A glutamine on one of the target's helices sits amid the site considered here, with leucines and an asparagine close by and a loop alongside. The target is a DNA-binding protein inhibitor Id-2-related protein from Gammaproteobacteria, possibly one domain of it, and the binder is a nanobody. Every structure is modelled, and every verdict on binding comes from computation rather than measurement.

Target sequence: MKFNQEHIAELNLLLQFDLSSAATGIKVHNEAAEDVRNAVARLFAKGLCTKTDGGYLTDEGIEVAEHAEKVLRVLSA

Starting nanobody: QVQLQESGGGLVQAGGSLRLSCAVSGITFSRALMYWYRQAPGKQRELVAIIDILGFTTYADSAKGRFTISRDNTKNTVYLQMDNLKPEDTAVYYCNAFYRFEQYWGQGTQVTVSS

Backbone model:
Amino acid sequence: MKFNQEHIAELNLLLQFDLSSAATGIKVHNEAAEDVRNAVARLFAKGLCTKTDGGYLTDEGIEVAEHAEKVLRVLSA
Amino acid sequence: QVQLQESGGGLVQAGGSLRLSCAVSGITFSRALMYWYRQAPGKQRELVAIIDILGFTTYADSAKGRFTISRDNTKNTVYLQMDNLKPEDTAVYYCNAFYRFEQYWGQGTQVTVSS
């Protein structure tokens, strides 16, 4: 299986969270681009964030976001 | 303060080319998703192109094969190369950044394609 466009959109969105401030909630506004609005809903459906438009990362969401950050850092070196 | 400044618009004949630029300050540009939108008079704003933080690009059907989005993270600038321009490409073109779940918009640059 390969990463598809939806996986990439979800990865890009996970990389938007500020993991140094884990108490910060987020909301993807209704006027945001369709790609990000759909991606955050898929993150919610996968149990990675607490609301369909964002909220907080769950414990699993934090772990996955930390892995995404490491992947980006290593592969961008 | 976040600023997005578009440039490069103007009047061009059909079949011609233009390169739009958008200079961005006030965010970590390499971590922003960048978009080009356009809005023709009397029409809804429409997506033209996306470039994500990994450099992957997505195009609206109307732009595929004619337009190329690119970014230069050393200059904090996103570009839209527009080739084989058509009168229906006439619109105000807007730069947009998605960064830390906030959207930021430029003022727009006019592109006019004459037949």

Numbering runs sequentially along each chain, not by an antibody scheme. That glutamine is the target's Gln16, and all mutations belong to the binder. Each candidate is made from, and compared with, the running best, initially the starting nanobody.

## Candidate 1: position 50

Problem: Weaker or stronger: the binder with arginine in place of Ile50?

Solution: Stronger, by prediction. In CDR2, Ile50 rests against the target's Asp35 but offers nothing to its negative charge. The long, flexible arginine keeps that contact and adds a salt bridge, while the binder's Tyr35 loses its close fit against the same aspartate. Either charge or shape could explain the gain. Arg50 joins the running best.

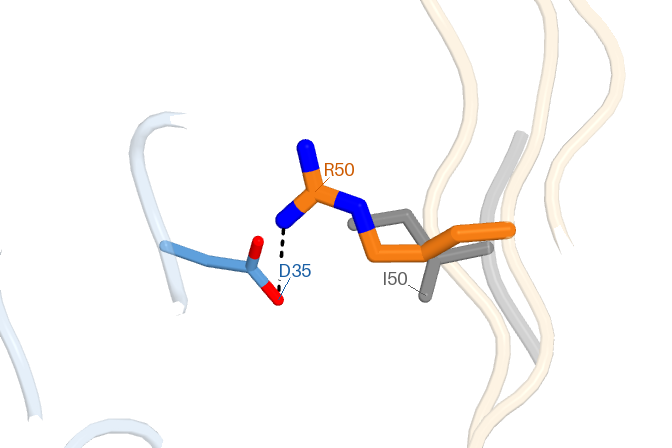
Arginine (orange) in place of Ile50 (gray), beside the target's Asp35 (blue). The close-ups each come from a single predicted structure, whose polar contacts are dashed; a bond that most other predictions lack is treated as absent in the text.

## Candidate 2: position 98

Problem: Is this binder improved by leucine in place of Phe98?

Solution: It appears not; predicted binding worsens sharply. Phe98, in CDR3, lies against the target's Leu13, Gln16 and Val36. Leucine is also hydrophobic but smaller, and the model no longer places the binder reliably. In this version of the nanobody, the ring's bulk may be needed.

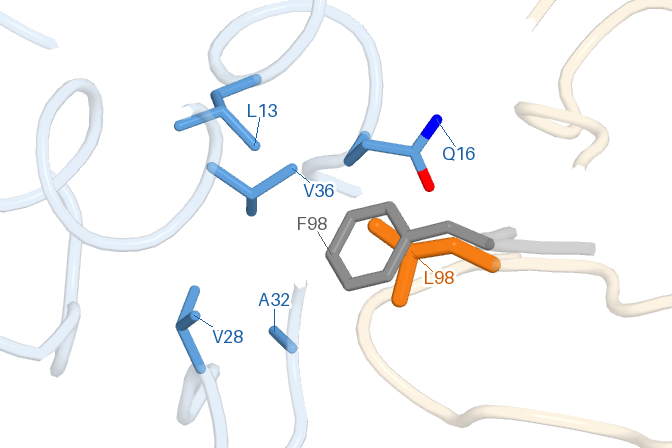
Leucine in place of Phe98, with the target's Leu13, Gln16 and Val36.

## Candidate 3: position 98

Problem: With serine in place of Phe98, would the binder hold the target more firmly?

Solution: No, far less firmly, the prediction says. No trustworthy complex emerges. A tiny polar side chain would presumably leave the target's greasy Leu13 and Val36 uncovered.

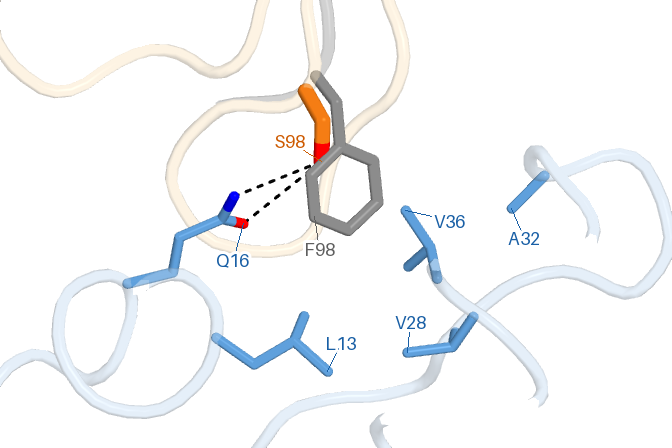
Serine in place of Phe98, near the target's Leu13, Gln16 and Val36.

## Candidate 4: position 52

Problem: Would the variant with phenylalanine in place of Asp52 bind more weakly than the running best, or more strongly?

Solution: Much more weakly, by prediction. Asp52, in CDR2, nestles against the target's Asn12 and hydrogen-bonds to it. Phenylalanine cannot supply that bond and needs more room, which may be why the binder's placement becomes uncertain.

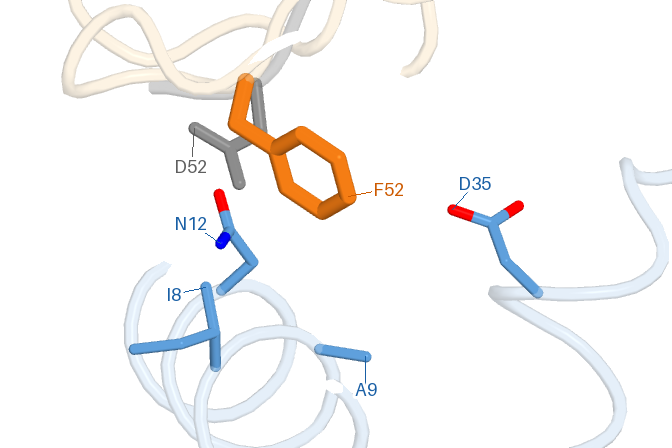
Phenylalanine in place of Asp52, laid onto the earlier design's pose near the target's Ile8 and Asn12.

## Candidate 5: position 101

Problem: Weaker or stronger: the binder with leucine in place of Phe101?

Solution: Far weaker, as modelled. Phe101, in CDR3, fits among the target's Gln16 and loop residues Phe17, Ile26 and Val28. Leucine yields no dependable structure, suggesting that this largely nonpolar patch needs the right shape as well as hydrophobicity.

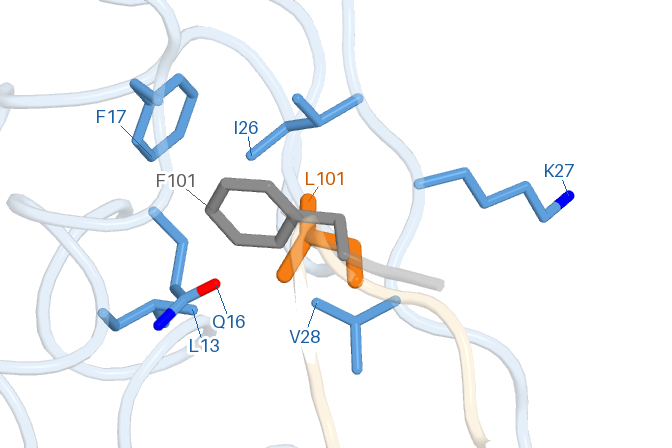
Leucine in place of Phe101, among the target's Gln16, Phe17, Ile26 and Val28.

## Candidate 6: position 101

Problem: Is this binder improved by tyrosine in place of Phe101?

Solution: It appears not; computed binding falls steeply. Tyrosine adds only a hydroxyl, yet the model cannot settle on a complex. That group may lack room or a polar partner among the target's Phe17, Ile26 and Val28.

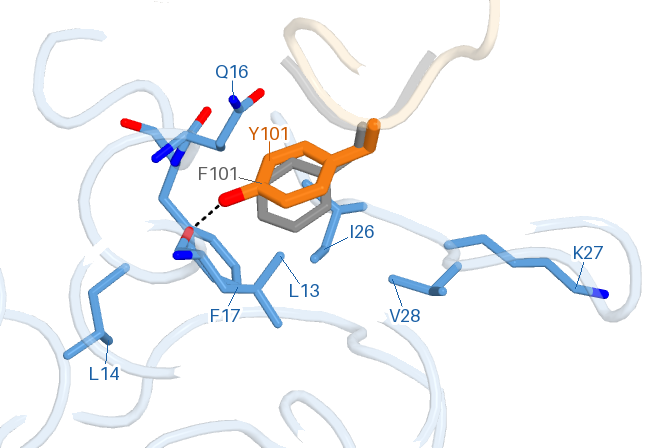
Tyrosine in place of Phe101, with the target's Phe17, Ile26 and Val28.

## Candidate 7: position 35

Problem: Had the binder carried histidine in place of Tyr35, would it grip more firmly?

Solution: No, its predicted grip is much looser. The binder's Tyr35, in CDR1, touches the target's Ala33 and hydrogen-bonds to the target's Asp35. Histidine is shorter and may not span the gap, though the resulting complex is too uncertain to tell.

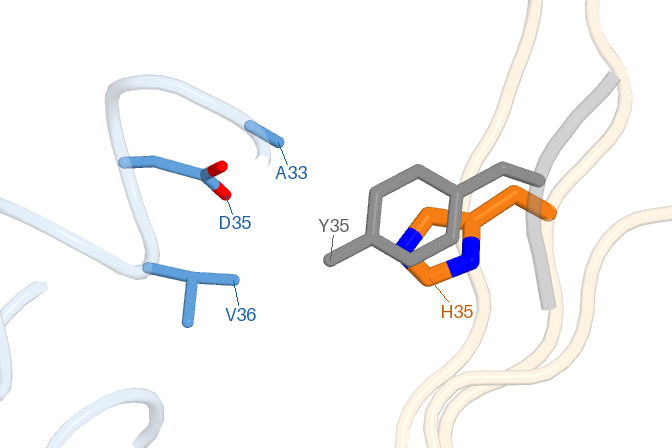
Histidine in place of the binder's Tyr35, facing the target's Ala33 and Asp35.

## Candidate 8: position 53

Problem: Would the variant with valine in place of Ile53 bind more weakly, or more strongly?

Solution: More weakly, the model suggests. Ile53, in CDR2, hydrogen-bonds through its backbone to the target's Asn12 and leans on the target's Leu15. Valine, one carbon smaller, keeps the bond but no longer reaches the leucine. That loss seems to outweigh contacts gained by the binder's Tyr35 and Phe101.

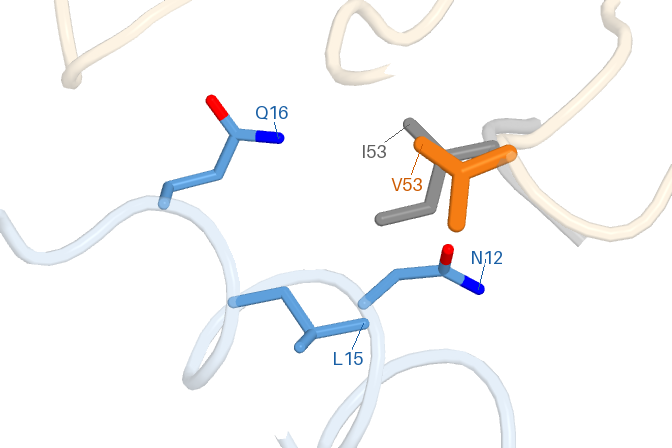
Valine in place of Ile53, beside the target's Asn12 and Leu15.

## Candidate 9: position 33

Problem: Weaker or stronger: the binder with asparagine in place of Leu33?

Solution: Predicted to be far weaker. Leu33, in CDR1, sits against the target's Asn12. Asparagine is similar in size but gives no reliable placement. Even beside a polar residue, nonpolar cover may serve better than an amide that must shed its water.

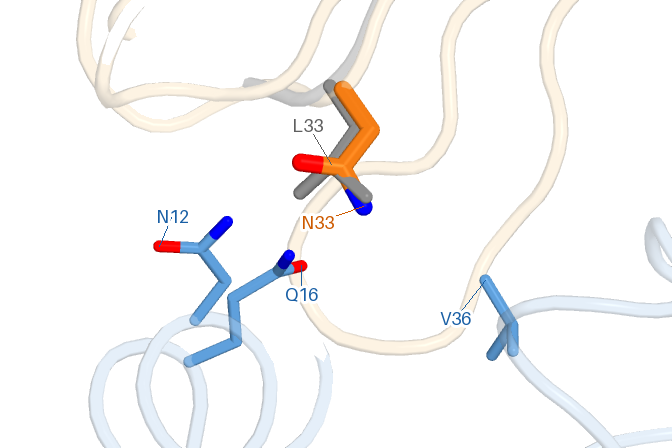
Asparagine in place of Leu33, near the target's Asn12, Gln16 and Val36.

## Candidate 10: position 31

Problem: Is this binder improved by glycine in place of Arg31?

Solution: It appears not; modelled binding deteriorates badly. Arg31, in CDR1, forms a salt bridge with the target's Glu69, touches its Leu72 and hydrogen-bonds to the backbone of its Leu15. The arginine's own backbone bonds to the target's Gln16. Glycine removes the whole side chain and may loosen the loop, and the model finds no convincing complex.

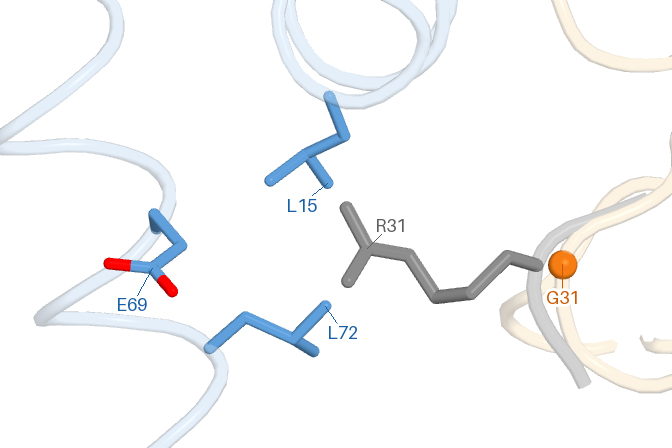
Glycine in place of Arg31, with the target's Leu15, Glu69 and Leu72.

## Candidate 11: position 50

Problem: With methionine in place of Arg50, would the binder hold on more firmly?

Solution: Yes, more firmly, by prediction. The salt bridge disappears and methionine only grazes the target's Asp35, while the binder's Tyr35 settles back against that aspartate. The charge pair is therefore dispensable. Arginine and methionine may both beat isoleucine by being flexible and unbranched near the backbone, but the contacts leave this open. Met50 is carried forward.

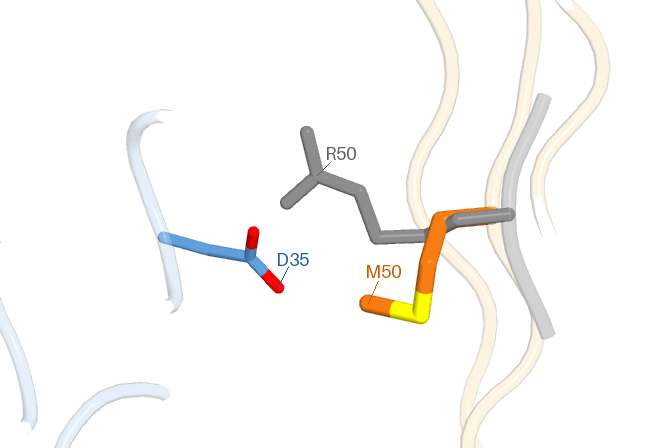
Methionine in place of Arg50, beside the target's Asp35.

## Candidate 12: position 101

Problem: Would the variant with tryptophan in place of Phe101 bind more weakly, or more strongly?

Solution: Much more weakly, as computed. Tryptophan keeps phenylalanine's partners, reaches the target's Leu13 and hydrogen-bonds to the backbone of its Gln16. Elsewhere, the binder's Ile53 gains contact with the target's Asn12, and its Tyr35 eases off the target's Asp35. These changes do not explain so large a drop. Taken with leucine and tyrosine, the result suggests a space closely matched to phenylalanine.

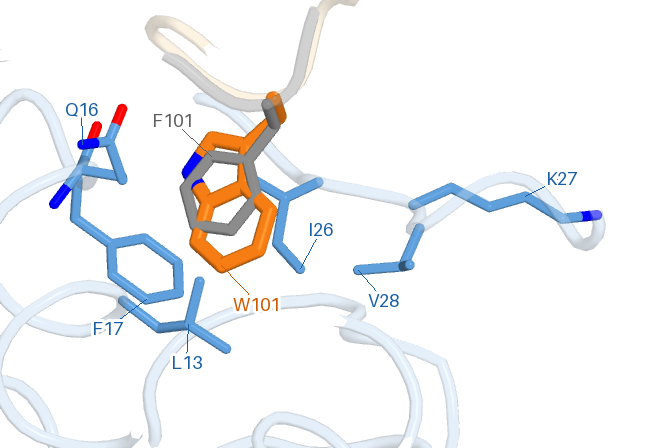
Tryptophan in place of Phe101, among the target's Leu13, Gln16, Phe17, Ile26 and Val28.

## Candidate 13: position 98

Problem: Weaker or stronger: the binder with glutamine in place of Phe98?

Solution: Far weaker in the prediction, with no credible complex. Glutamine has more reach than serine, but its polar amide is probably poor company for the target's Leu13 and Val36.

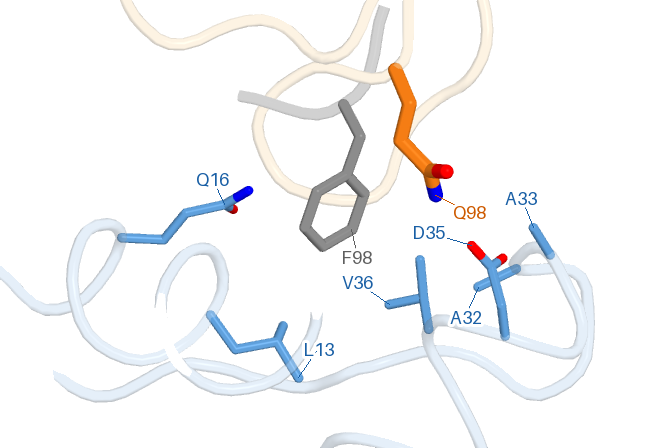
Glutamine in place of Phe98, near the target's Leu13, Gln16 and Val36.

## Candidate 14: position 103

Problem: Is this binder improved by leucine in place of Gln103?

Solution: It appears so; predicted binding strengthens. Gln103, in CDR3, touches the target's Ala32 without making a hydrogen bond. Leucine keeps that contact and extends to the target's Glu31, plausibly covering this loop's carbon atoms better. The binder's Tyr35 loses its snug contact with the target's Asp35. Leu103 enters the running best.

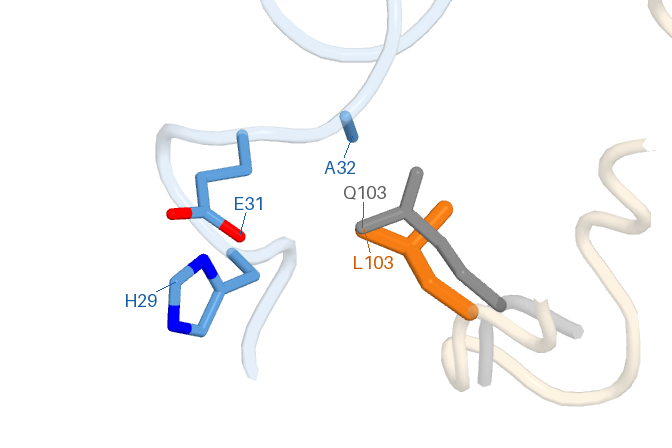
Leucine in place of Gln103, against the target's His29, Glu31 and Ala32.

## Candidate 15: positions 53 and 98

Problem: Had the binder carried tyrosine in place of Ile53 and leucine in place of Phe98, would it hold more firmly?

Solution: Yes, more firmly, the model predicts. Tyr53 keeps isoleucine's contact with the target's Leu15, spreads onto its Asn12 and Leu72, and hydrogen-bonds to its Gln16 and the backbone of its Asn12. Leu98 gives up the target's Leu13 but stays against Val36 and Gln16, bonding to the latter through its own backbone.

Nearby, the binder's Leu54 trades the target's Leu11 for Leu72 and Leu75, and the binder's Arg31 touches that same Leu72. The binder's Tyr35 loses its hydrogen bond to the target's Asp35.

Leu98 fared badly in an earlier background, so its effect seems to depend on the surrounding residues. Neither mutation can be credited alone, and both are carried forward.

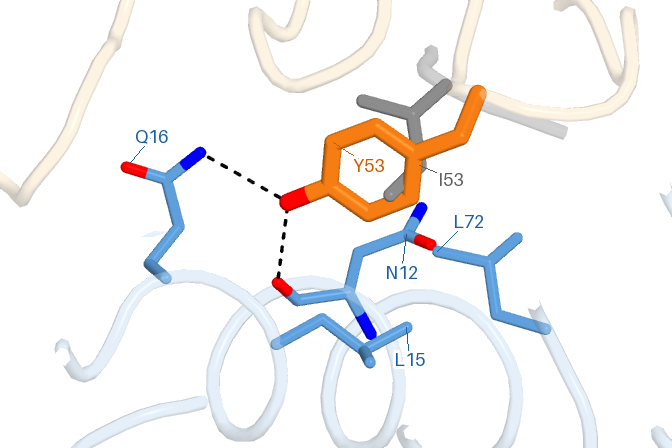
Tyrosine in place of Ile53, with the target's Asn12, Leu15, Gln16 and Leu72.

## Candidate 16: position 56

Problem: Would the variant with tyrosine in place of Phe56 bind more weakly, or more strongly?

Solution: Probably neither; the predictions are roughly equal. Phe56, in CDR2, rests on the target's Gln5 and Ile8. Tyrosine keeps the isoleucine, and the binder's Thr58 takes over the glutamine. The hydroxyl seems tolerated but unrewarded, so Phe56 stays.

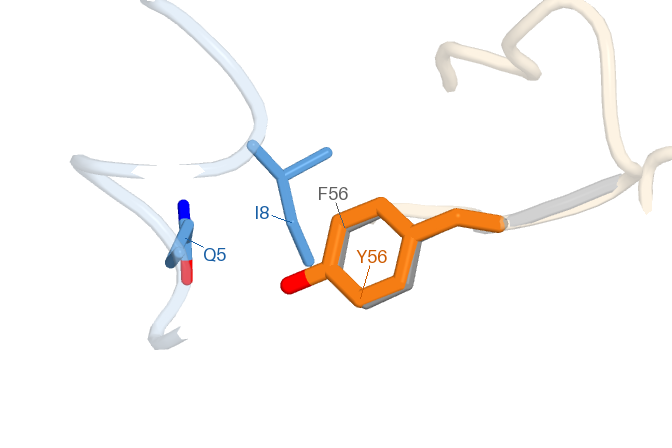
Tyrosine in place of Phe56, beside the target's Gln5 and Ile8.

## Candidate 17: position 53

Problem: Weaker or stronger: the binder with leucine in place of Tyr53?

Solution: Much weaker, by prediction. Leucine still touches the target's Leu15 and Leu72 but loses the hold on its Asn12 and Gln16, hydrogen bonds included. The binder's Leu54 also comes away from the target's Leu72, Leu75 and Ser76. Tyrosine's combination of broad ring and polar hydroxyl appears to matter here, perhaps also by positioning its neighbour.

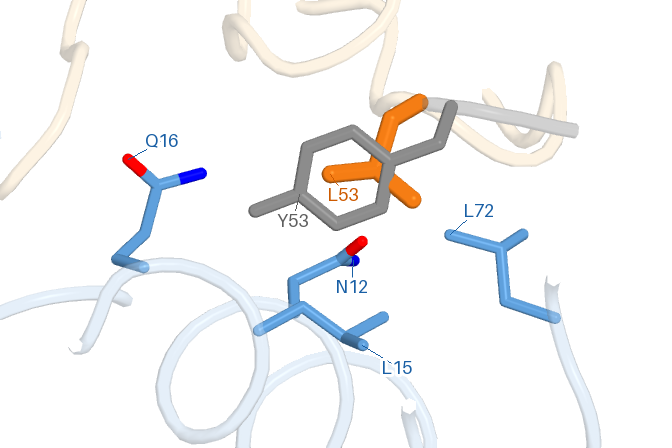
Leucine in place of Tyr53, with the target's Asn12, Leu15, Gln16 and Leu72.

## What the predictions favor

The overall best is candidate 15, carrying Met50, Tyr53, Leu98 and Leu103. Its interface is modelled confidently, and its predicted binding is far better than the starting nanobody's.

Final sequence: QVQLQESGGGLVQAGGSLRLSCAVSGITFSRALMYWYRQAPGKQRELVAMIDYLGFTTYADSAKGRFTISRDNTKNTVYLQMDNLKPEDTAVYYCNALYRFELYWGQGTQVTVSS

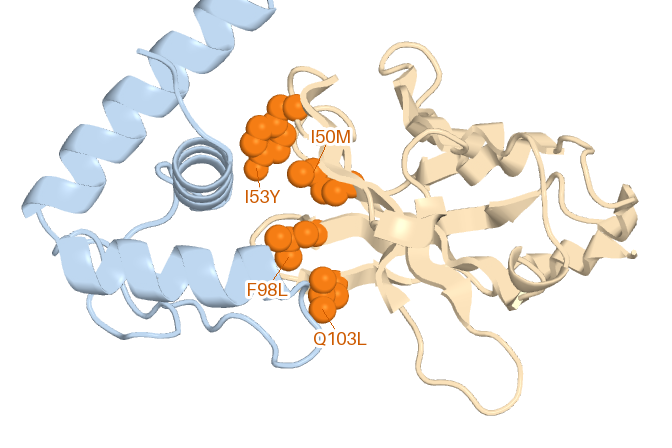
The final complex, with the target pale blue, the binder pale orange and the side chains that differ from the start as orange spheres.

The modelled interface centres on the target's Gln16, which hydrogen-bonds with the binder's Arg31, Tyr53, Leu98, Arg100 and Phe101, mostly through their backbones. Around it, the predictions favor phenylalanine at 101 for the target's Phe17, Ile26 and Val28, and arginine at 31 for its Glu69. The target's Asn12 suits a small hydrogen-bonding aspartate at 52, nonpolar leucine at 33 and tyrosine at 53, which also covers the target's Leu15 and Leu72.

Position 98 favors a hydrophobic side chain against the target's Val36, with leucine faring well only in the design that also has Tyr53. Tyrosine is preferred over histidine at 35, methionine at 50 and leucine at 103, while 56 accepts phenylalanine or tyrosine.

The predictions argue against polar replacements at 33 and 98, smaller side chains at 31 and 53, a bulky ring at 52, and even close relatives of phenylalanine at 101. They also caution against chasing individual bonds, since the salt bridge at 50 is expendable and tryptophan at 101 adds contacts while predicted binding falls.